# Mutating a minibinder against a TnsA endonuclease C-terminal domain-containing protein

The target is a TnsA endonuclease C-terminal domain-containing protein from Bacillales.

Target sequence: MTEKQLPRQLAKNIEWVRETLLEGAEGKLDKESLSVVMLRFLLENDELPIREVLKQFDKTEELQKGTGLFLFRYLIAKKELIIDMTKKIDLSSKVSDLLI

Starting binder: SKEEDKEILKFAIEFAEYVINKEPEELDEEKPDIVVSIMKEILDDYNGEYKDIVKEALNAIEKRLKKKPFSAKKFIKRLKLFLNSLKVILKELQ

Co-folded model of the target and the binder:
């Protein structure tokens, strides 16, 4: 990625995760309790692709498809999951490869 | 009690932060086992809502230490995830 491309990727990633902080976004979900569960899932499965961990989370917690992806974005927005926001967030990457 | 749980979580967080800030060459294969053992001892009296989740997470970190070759980078990344979960739990109590 060139220096001219960094602001663009950063802006895209910020926009993608900040939507989860909007008022009413998944407003009935117990986001804080589920965030603790999600962090454990990421830790326990850190050699798996992120997409697979999120799918497993939704199934195990008996949640609507896409809830794990919302919580993943939420955790990043809240700075509870620390990643390099200047790089593309690739869900096919291993959890361990995304974290810094 | 709730206050005791807060103090336990704060201490565990401080210890995890201490370990995370160590130089990589100061961590060898034997020292991570000691770190996990100390963390388990600190959290032994934690009796909050997330007790089982915290125990499972520490056990997962410990299990990974048996895998070869040892990776200080991966150990620190896992400890950082664990630290962040403790911070979320503490924030929820406050």
């Amino acid at each position: 990625m060139t220096e001219k491309q960094l602001p663009r990727q950063l802006a895209k990633n910020i926009e993608w995760v900040r939507e989860t902080l909007l008022e009413g976004a998944e407003g009935k979900l117990d986001k804080e309790s589920l965030s603790v569960v999600m962090l454990r899932f990421l830790l326990e499965n850190d050699e798996l692709p992120i997409r697979e961990v999120l799918k497993q989370f939704d199934k195990t917690e008996e949640l609507q498809k896409g809830t794990g992806l919302f919580l993943f974005r939420y955790l990043i927005a809240k700075k509870e999951l620390i990643i390099d926001m200047t790089k593309k967030i690739d869900l096919s990457s291993k959890v361990s490869d995304l974290l810094i | 009690s709730k206050e005791e749980d807060k103090e336990i979580l704060k201490f565990a967080i401080e210890f995890a932060e201490y370990v995370i800030n160590k130089e990589p060459e100061e961590l060898d294969e034997e020292k991570p086992d000691i770190v996990v053992s100390i963390m388990k001892e600190i959290l032994d009296d934690y009796n909050g809502e997330y007790k089982d989740i915290v125990k499972e997470a520490l056990n997962a970190i410990e299990k990974r230490l048996k895998k070869k070759p040892f990776s200080a980078k991966k150990f620190i990344k896992r400890l950082k995830l664990f630290l962040n979960s403790l911070k979320v739990i503490l924030k929820e109590l406050q």

All structures here are computed rather than measured, as is every verdict on whether a mutation helps, harms or preserves binding.

## Leu81Tyr + Phe82Met

Q: What happens when these neighbours in binder helix 4 change together?

A: The pair is predicted to impair binding severely relative to the parent, meaning the best design so far. Leu81 nestled against target Leu42, Leu43 and Leu99, while Phe82 only grazed Leu43. The mutant cannot be placed reliably. A bulky, partly polar tyrosine may fit that leucine patch poorly, though neither mutation is isolated.

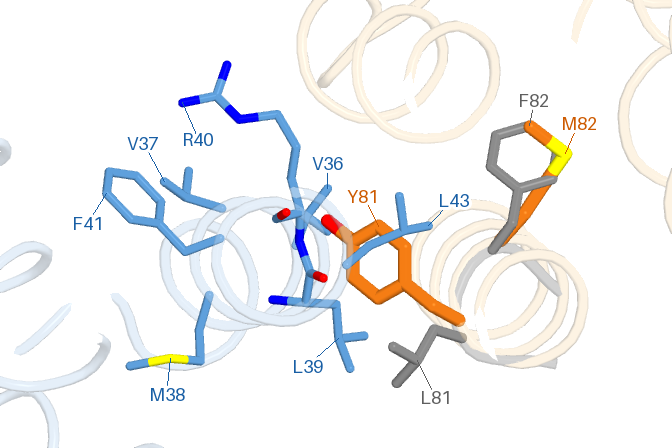
Leu81Tyr + Phe82Met laid onto the parent's pose, with old side chains gray, new ones orange and target residues, including Leu39 and Leu43, blue. Here and below, any dashes link polar atoms that lie close in one sampled model; the text follows the consensus of the predictions, so the two can differ.

## Arg64Tyr

Q: Can an aromatic ring replace this arginine in binder helix 3?

A: The design comes out far behind in the prediction. Arg64 hydrogen-bonded to the backbone of target Glu44 and formed a salt bridge with Asp46. Tyrosine makes no lasting contact, and binder Lys74 also loses its bridge to target Glu47. A rigid ring may suit this acidic edge badly.

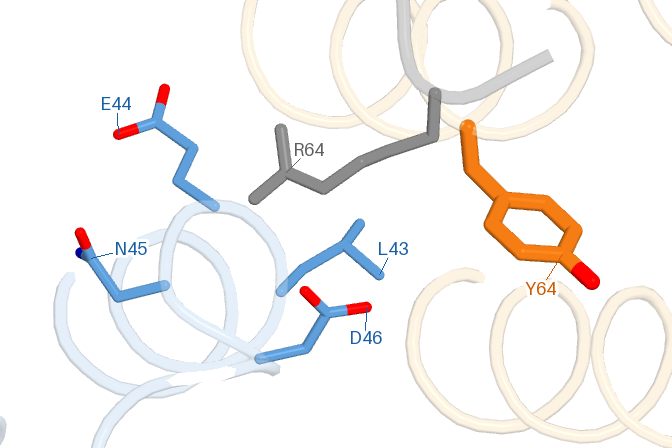
Arg64Tyr beside target Glu44 and Asp46.

## Arg64Met

Q: How does methionine fare at the same binder position?

A: Predicted binding is about unchanged. Methionine gives up arginine's hydrogen bond and salt bridge but rests against target Glu44. Positive charge therefore seems dispensable if a flexible side chain keeps contact.

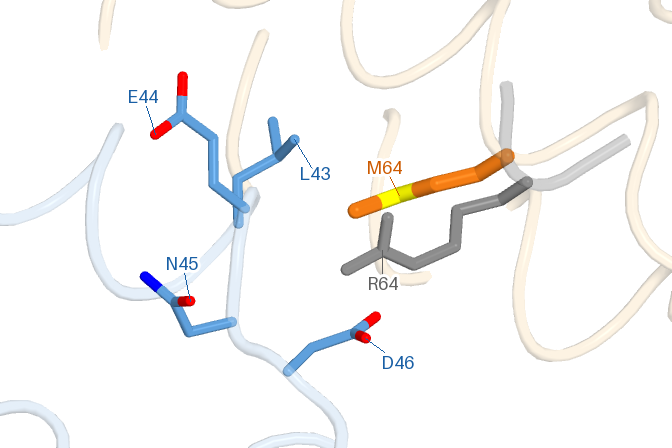
Arg64Met near target Glu44 and Asp46.

## Lys77Tyr + Leu81Met

Q: What follows from changing these positions a turn apart in binder helix 4?

A: This combination is predicted to weaken binding greatly. In the parent, Lys77 hydrogen-bonds to the backbone of target Ser96 and Leu99, and Leu81 sits in the leucine patch. No trustworthy pose emerges for the mutant. Losing the lysine's amine, the leucine's branched shape or both could be responsible.

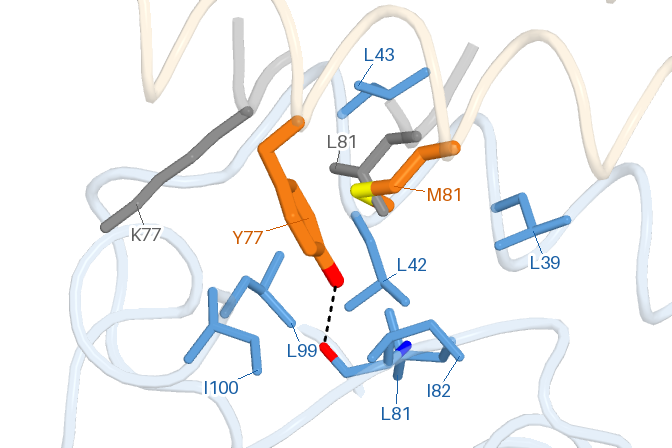
Lys77Tyr + Leu81Met with target Leu42, Leu43 and Leu99.

## Ala57Thr + Ser85Gln

Q: What do larger polar side chains do at these binder positions?

A: Together they are predicted to improve binding, and this design becomes the parent. In helix 3, Thr57 leans on target Arg40 and Leu43, which alanine hardly reached. In helix 4, Gln85 keeps serine's contact with target Leu39, extends to Val36 and hydrogen-bonds to its backbone. Both plausibly fill spare room, but their contributions cannot be separated.

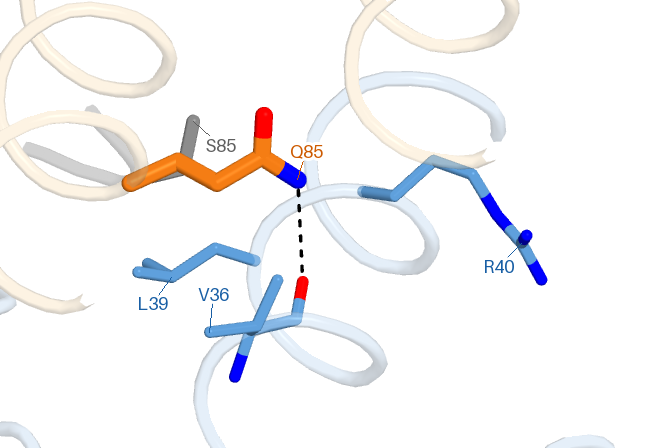
Ser85Gln with target Val36, Leu39 and Arg40.

## Lys91Arg

Q: Does arginine differ from lysine here in binder helix 4?

A: The prediction shows no real difference. Lys91 had no persistent contact, whereas arginine forms salt bridges with target Glu32 and Glu80. It also approaches target Lys78, whose positive charge may offset the gain.

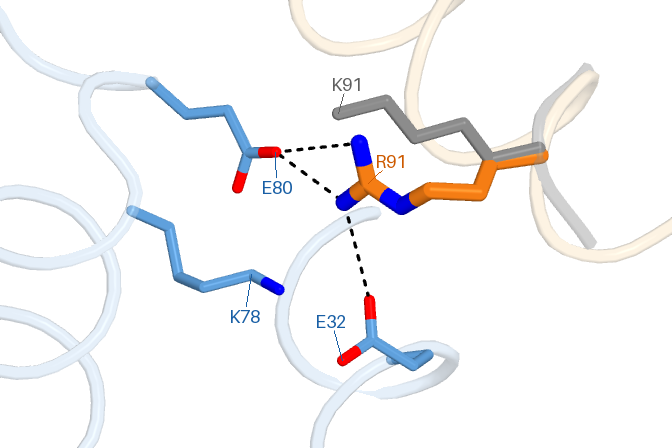
Lys91Arg among target Glu32, Lys78 and Glu80.

## Tyr50Phe

Q: What does removing the hydroxyl from this binder loop residue do?

A: Binding is predicted to hold steady. Phenylalanine lies against target Ser33 and Val36 as tyrosine did, suggesting that the hydroxyl adds little.

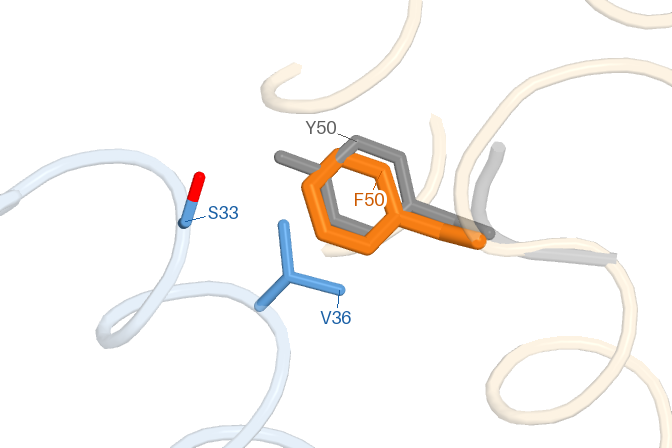
Tyr50Phe beside target Ser33 and Val36.

## Arg64Lys

Q: How does lysine compare with arginine at binder position 64?

A: Lysine is predicted to boost binding and joins Thr57 and Gln85 in the new parent. It preserves the hydrogen bond to target Glu44's backbone and the salt bridge with Asp46, while also lying against Glu44. It may succeed by combining arginine's polar interactions with the close contact methionine made.

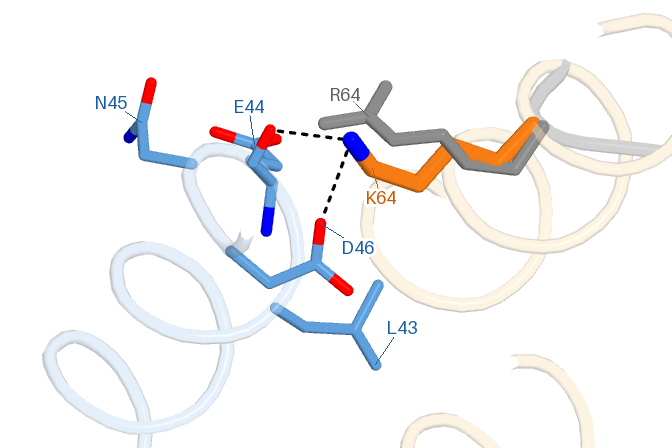
Arg64Lys beside target Glu44 and Asp46.

## Lys77Met + Val88Tyr

Q: What is the effect of methionine and tyrosine at these sites in binder helix 4?

A: The design is predicted to bind much worse. Met77 touches target Asp46, Ser96 and Leu99 but cannot make lysine's backbone hydrogen bonds. Val88 sat against target Val36 and Glu80; tyrosine leaves Val36 and spreads across Glu32, Ser35, Leu39, Leu75 and Glu80. The broader contact apparently does not compensate, although either mutation could be the cause.

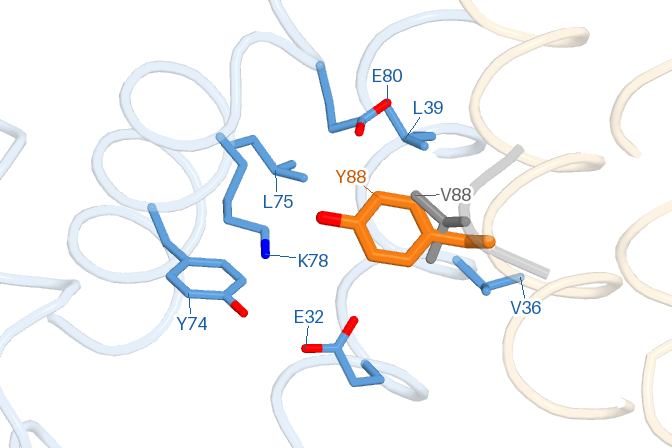
Val88Tyr amid target Glu32, Val36, Leu39, Leu75 and Glu80.

## Ile53Val

Q: What if this side chain in binder helix 3 is shortened?

A: The mutant runs level with the parent in the prediction. Valine still reaches target Val36 and Arg40, so isoleucine's extra carbon appears unnecessary.

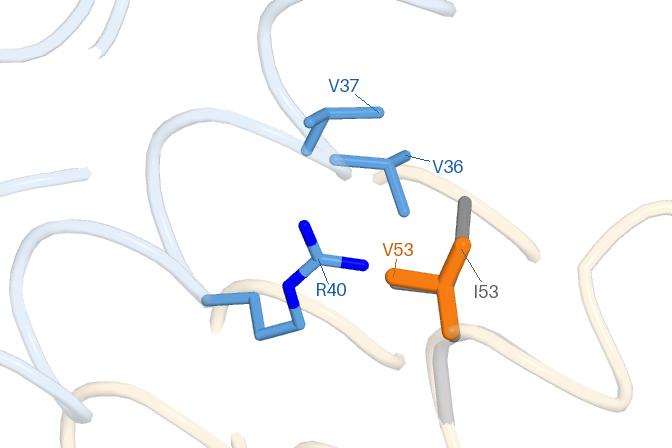
Ile53Val with target Val36, Val37 and Arg40.

## Phe82Leu

Q: How does leucine serve in place of this phenylalanine in binder helix 4?

A: It is predicted to diminish binding. Phe82 only brushed target Leu43, and leucine has no stable target contact. Yet the pose shifts: binder Tyr50 leaves target Ser33 and Val36, and binder Ile53 trades target Arg40 for Leu39 and Glu80. Direct contacts at position 82 explain little; the ring may support the binder's own helices.

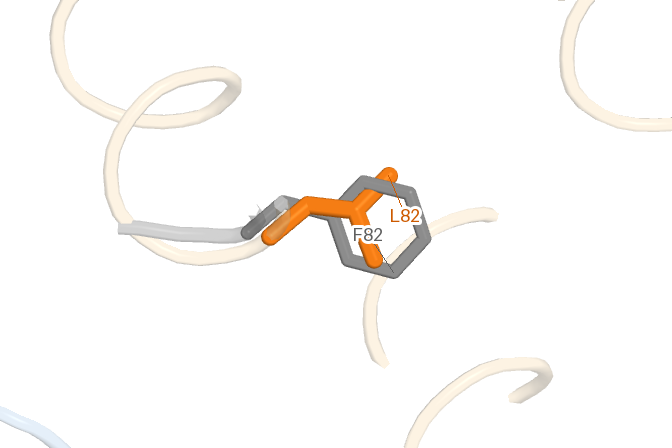
Phe82Leu with the parent laid onto the new pose and no target residue near enough to draw.

## Ala60Asn + Val88Asn

Q: What comes of placing asparagine in binder helices 3 and 4?

A: Binding is predicted to weaken sharply. Asn60 presses against target Leu43 and Glu44, which alanine only skimmed. Asn88 hydrogen-bonds to target Lys78 and Glu80 but loses valine's contact with Val36. Replacing nonpolar contact with amides that must shed water may be costly, though neither change is tested alone.

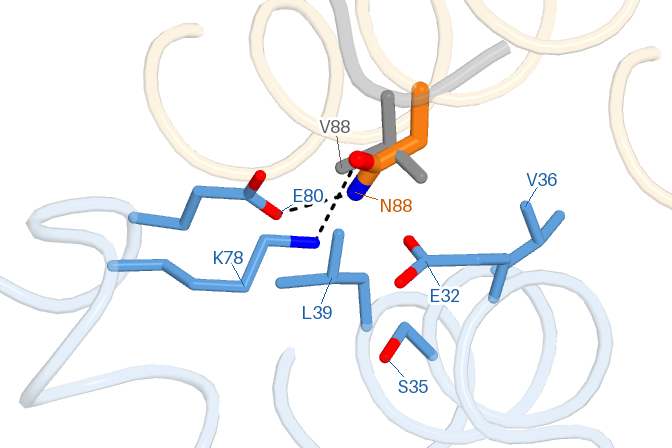
Val88Asn near target Val36, Lys78 and Glu80.

## Val88Ile

Q: And isoleucine at binder position 88?

A: Predicted binding stays essentially the same. Like valine, isoleucine meets target Val36 and Glu80. Keeping a branched, nonpolar side chain against Val36 may be what matters, since the designs carrying tyrosine or asparagine here both lost that contact.

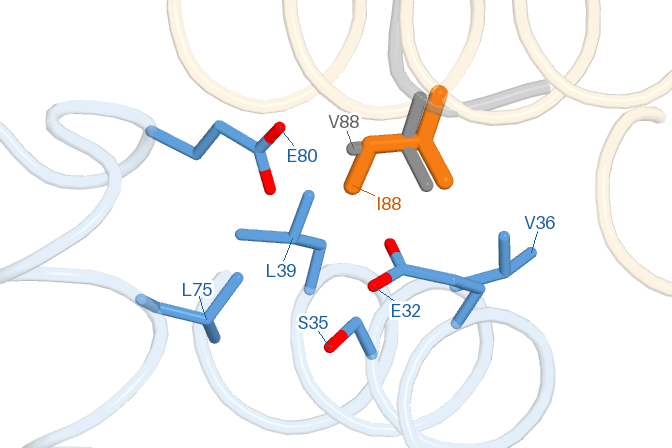
Val88Ile with target Val36, Leu39 and Glu80.

## Lys74His

Q: What does histidine do at this site in binder helix 4?

A: It is predicted to leave binding much as it was. Lysine's salt bridge with target Glu47 disappears, and histidine only just reaches target Ser96. The bridge seems expendable, perhaps because binder Arg78 also pairs with Glu47.

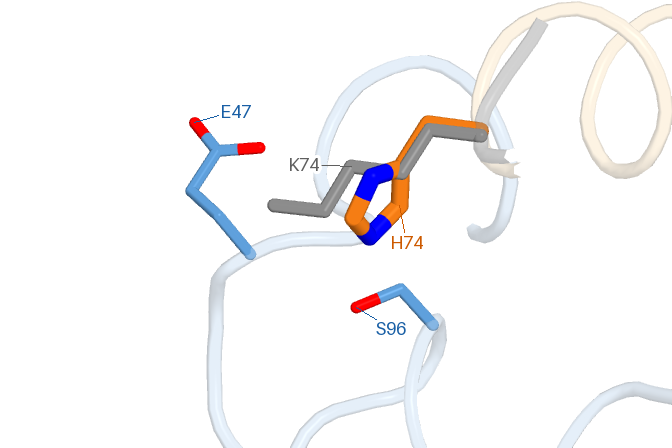
Lys74His near target Glu47 and Ser96.

## Arg78Gly

Q: What happens without this side chain in binder helix 4?

A: The design falls behind the parent in the prediction. Arg78 lay against target Leu43 and formed salt bridges with Asp46 and Glu47; glycine keeps only a faint contact with Leu43. Those losses probably matter, and glycine may also loosen the helix.

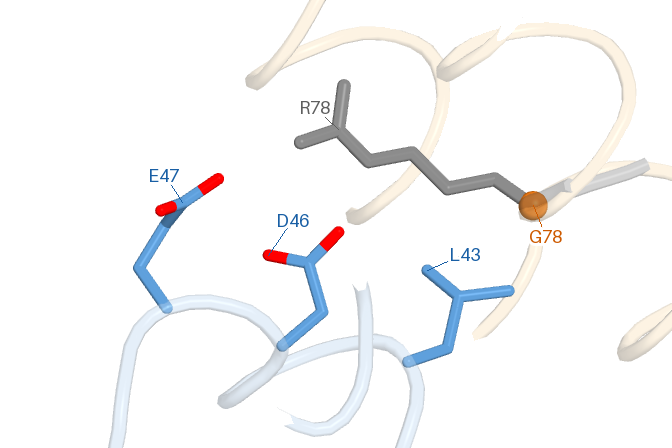
Arg78Gly with target Leu43, Asp46 and Glu47.

## Glu56Lys + Glu92Asp

Q: What results from reversing a charge in binder helix 3 and shortening an acid in helix 4?

A: Little changes in predicted binding. Lys56 touches target Arg40 but loses glutamate's salt bridge to it. Asp92 gives up a hydrogen bond to target Ser33's backbone and most contact with Glu32, while withdrawing from the like charges of Asp30 and Glu32. The effects may be small or may cancel.

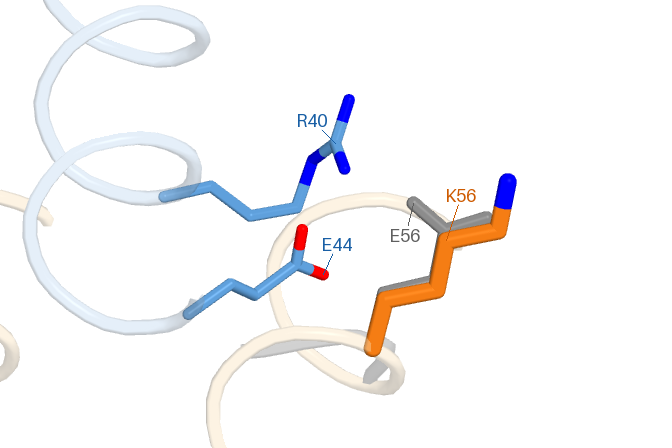
Glu56Lys near target Arg40 and Glu44.

## Tyr50His

Q: How does a smaller, more polar ring fare at binder position 50?

A: The prediction puts it on a par with the parent. Histidine retains the contacts with target Ser33 and Val36, so the kind of ring seems unimportant.

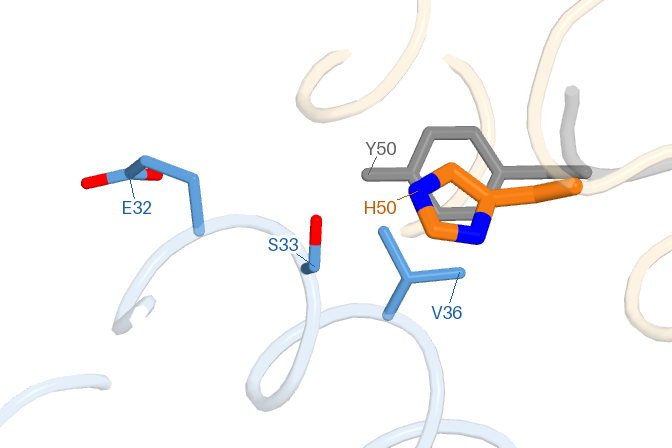
Tyr50His near target Glu32, Ser33 and Val36.

## Tyr50His + Ile53Val

Q: What happens when these two binder mutations are combined?

A: Binding is again predicted to be about unchanged. His50 stays against target Ser33 and Val36, while Val53 keeps Val36 and Arg40 and adds Val37. This region appears to tolerate both smaller side chains at once.

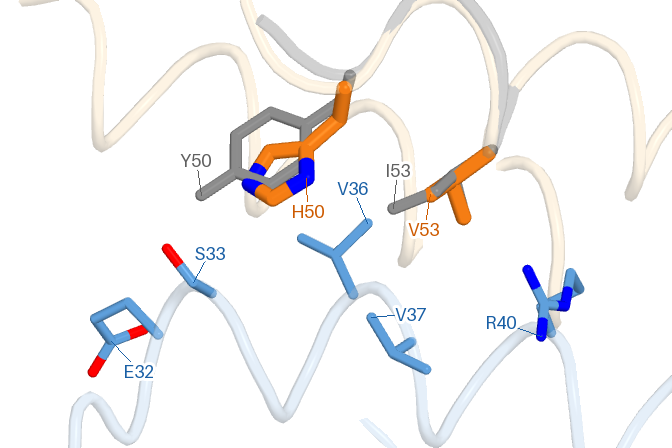
Tyr50His + Ile53Val with target Ser33, Val36, Val37 and Arg40.

## Ala57Thr + Arg64Lys + Ser85Gln

The best design overall carries these three mutations. It has a confidently modelled interface and is predicted to bind far better than the starting binder.

Final binder: SKEEDKEILKFAIEFAEYVINKEPEELDEEKPDIVVSIMKEILDDYNGEYKDIVKETLNAIEKKLKKKPFSAKKFIKRLKLFLNQLKVILKELQ

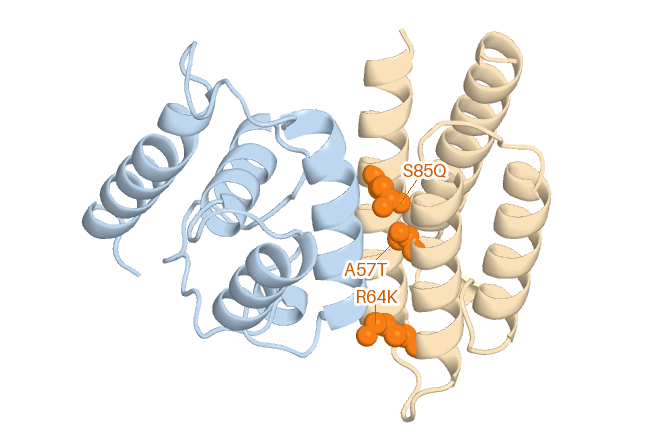
The final complex, with the target pale blue, the binder pale orange and the side chains that differ from the start as orange spheres.

## What this target wants from a binder

The predictions favor covering the target's nonpolar stretch of Val36, Leu39 and Leu43 with binder helices 3 and 4. They support keeping binder Leu81 against target Leu43 and Leu99, and valine or isoleucine at binder position 88 against Val36. Binder Thr57 and Gln85 are favored as a pair, adding close contact and a backbone hydrogen bond.

At the target's acidic edge of Glu44, Asp46 and Glu47, the predictions favor binder Lys64 and Arg78. Binder Lys77, which hydrogen-bonds to the target backbone at Ser96 and Leu99, also looks worth keeping. Binder positions 50, 53, 74 and 91 accept the replacements tried, as do 56 and 92 together.

The predictions argue against tyrosine at binder position 64, glycine at 78 and leucine at 82. Replacing Lys77 or Leu81, or putting tyrosine or asparagine at 88, also looks risky, though that evidence comes only from paired mutations. Extra contacts or salt bridges alone do not guarantee better predicted binding.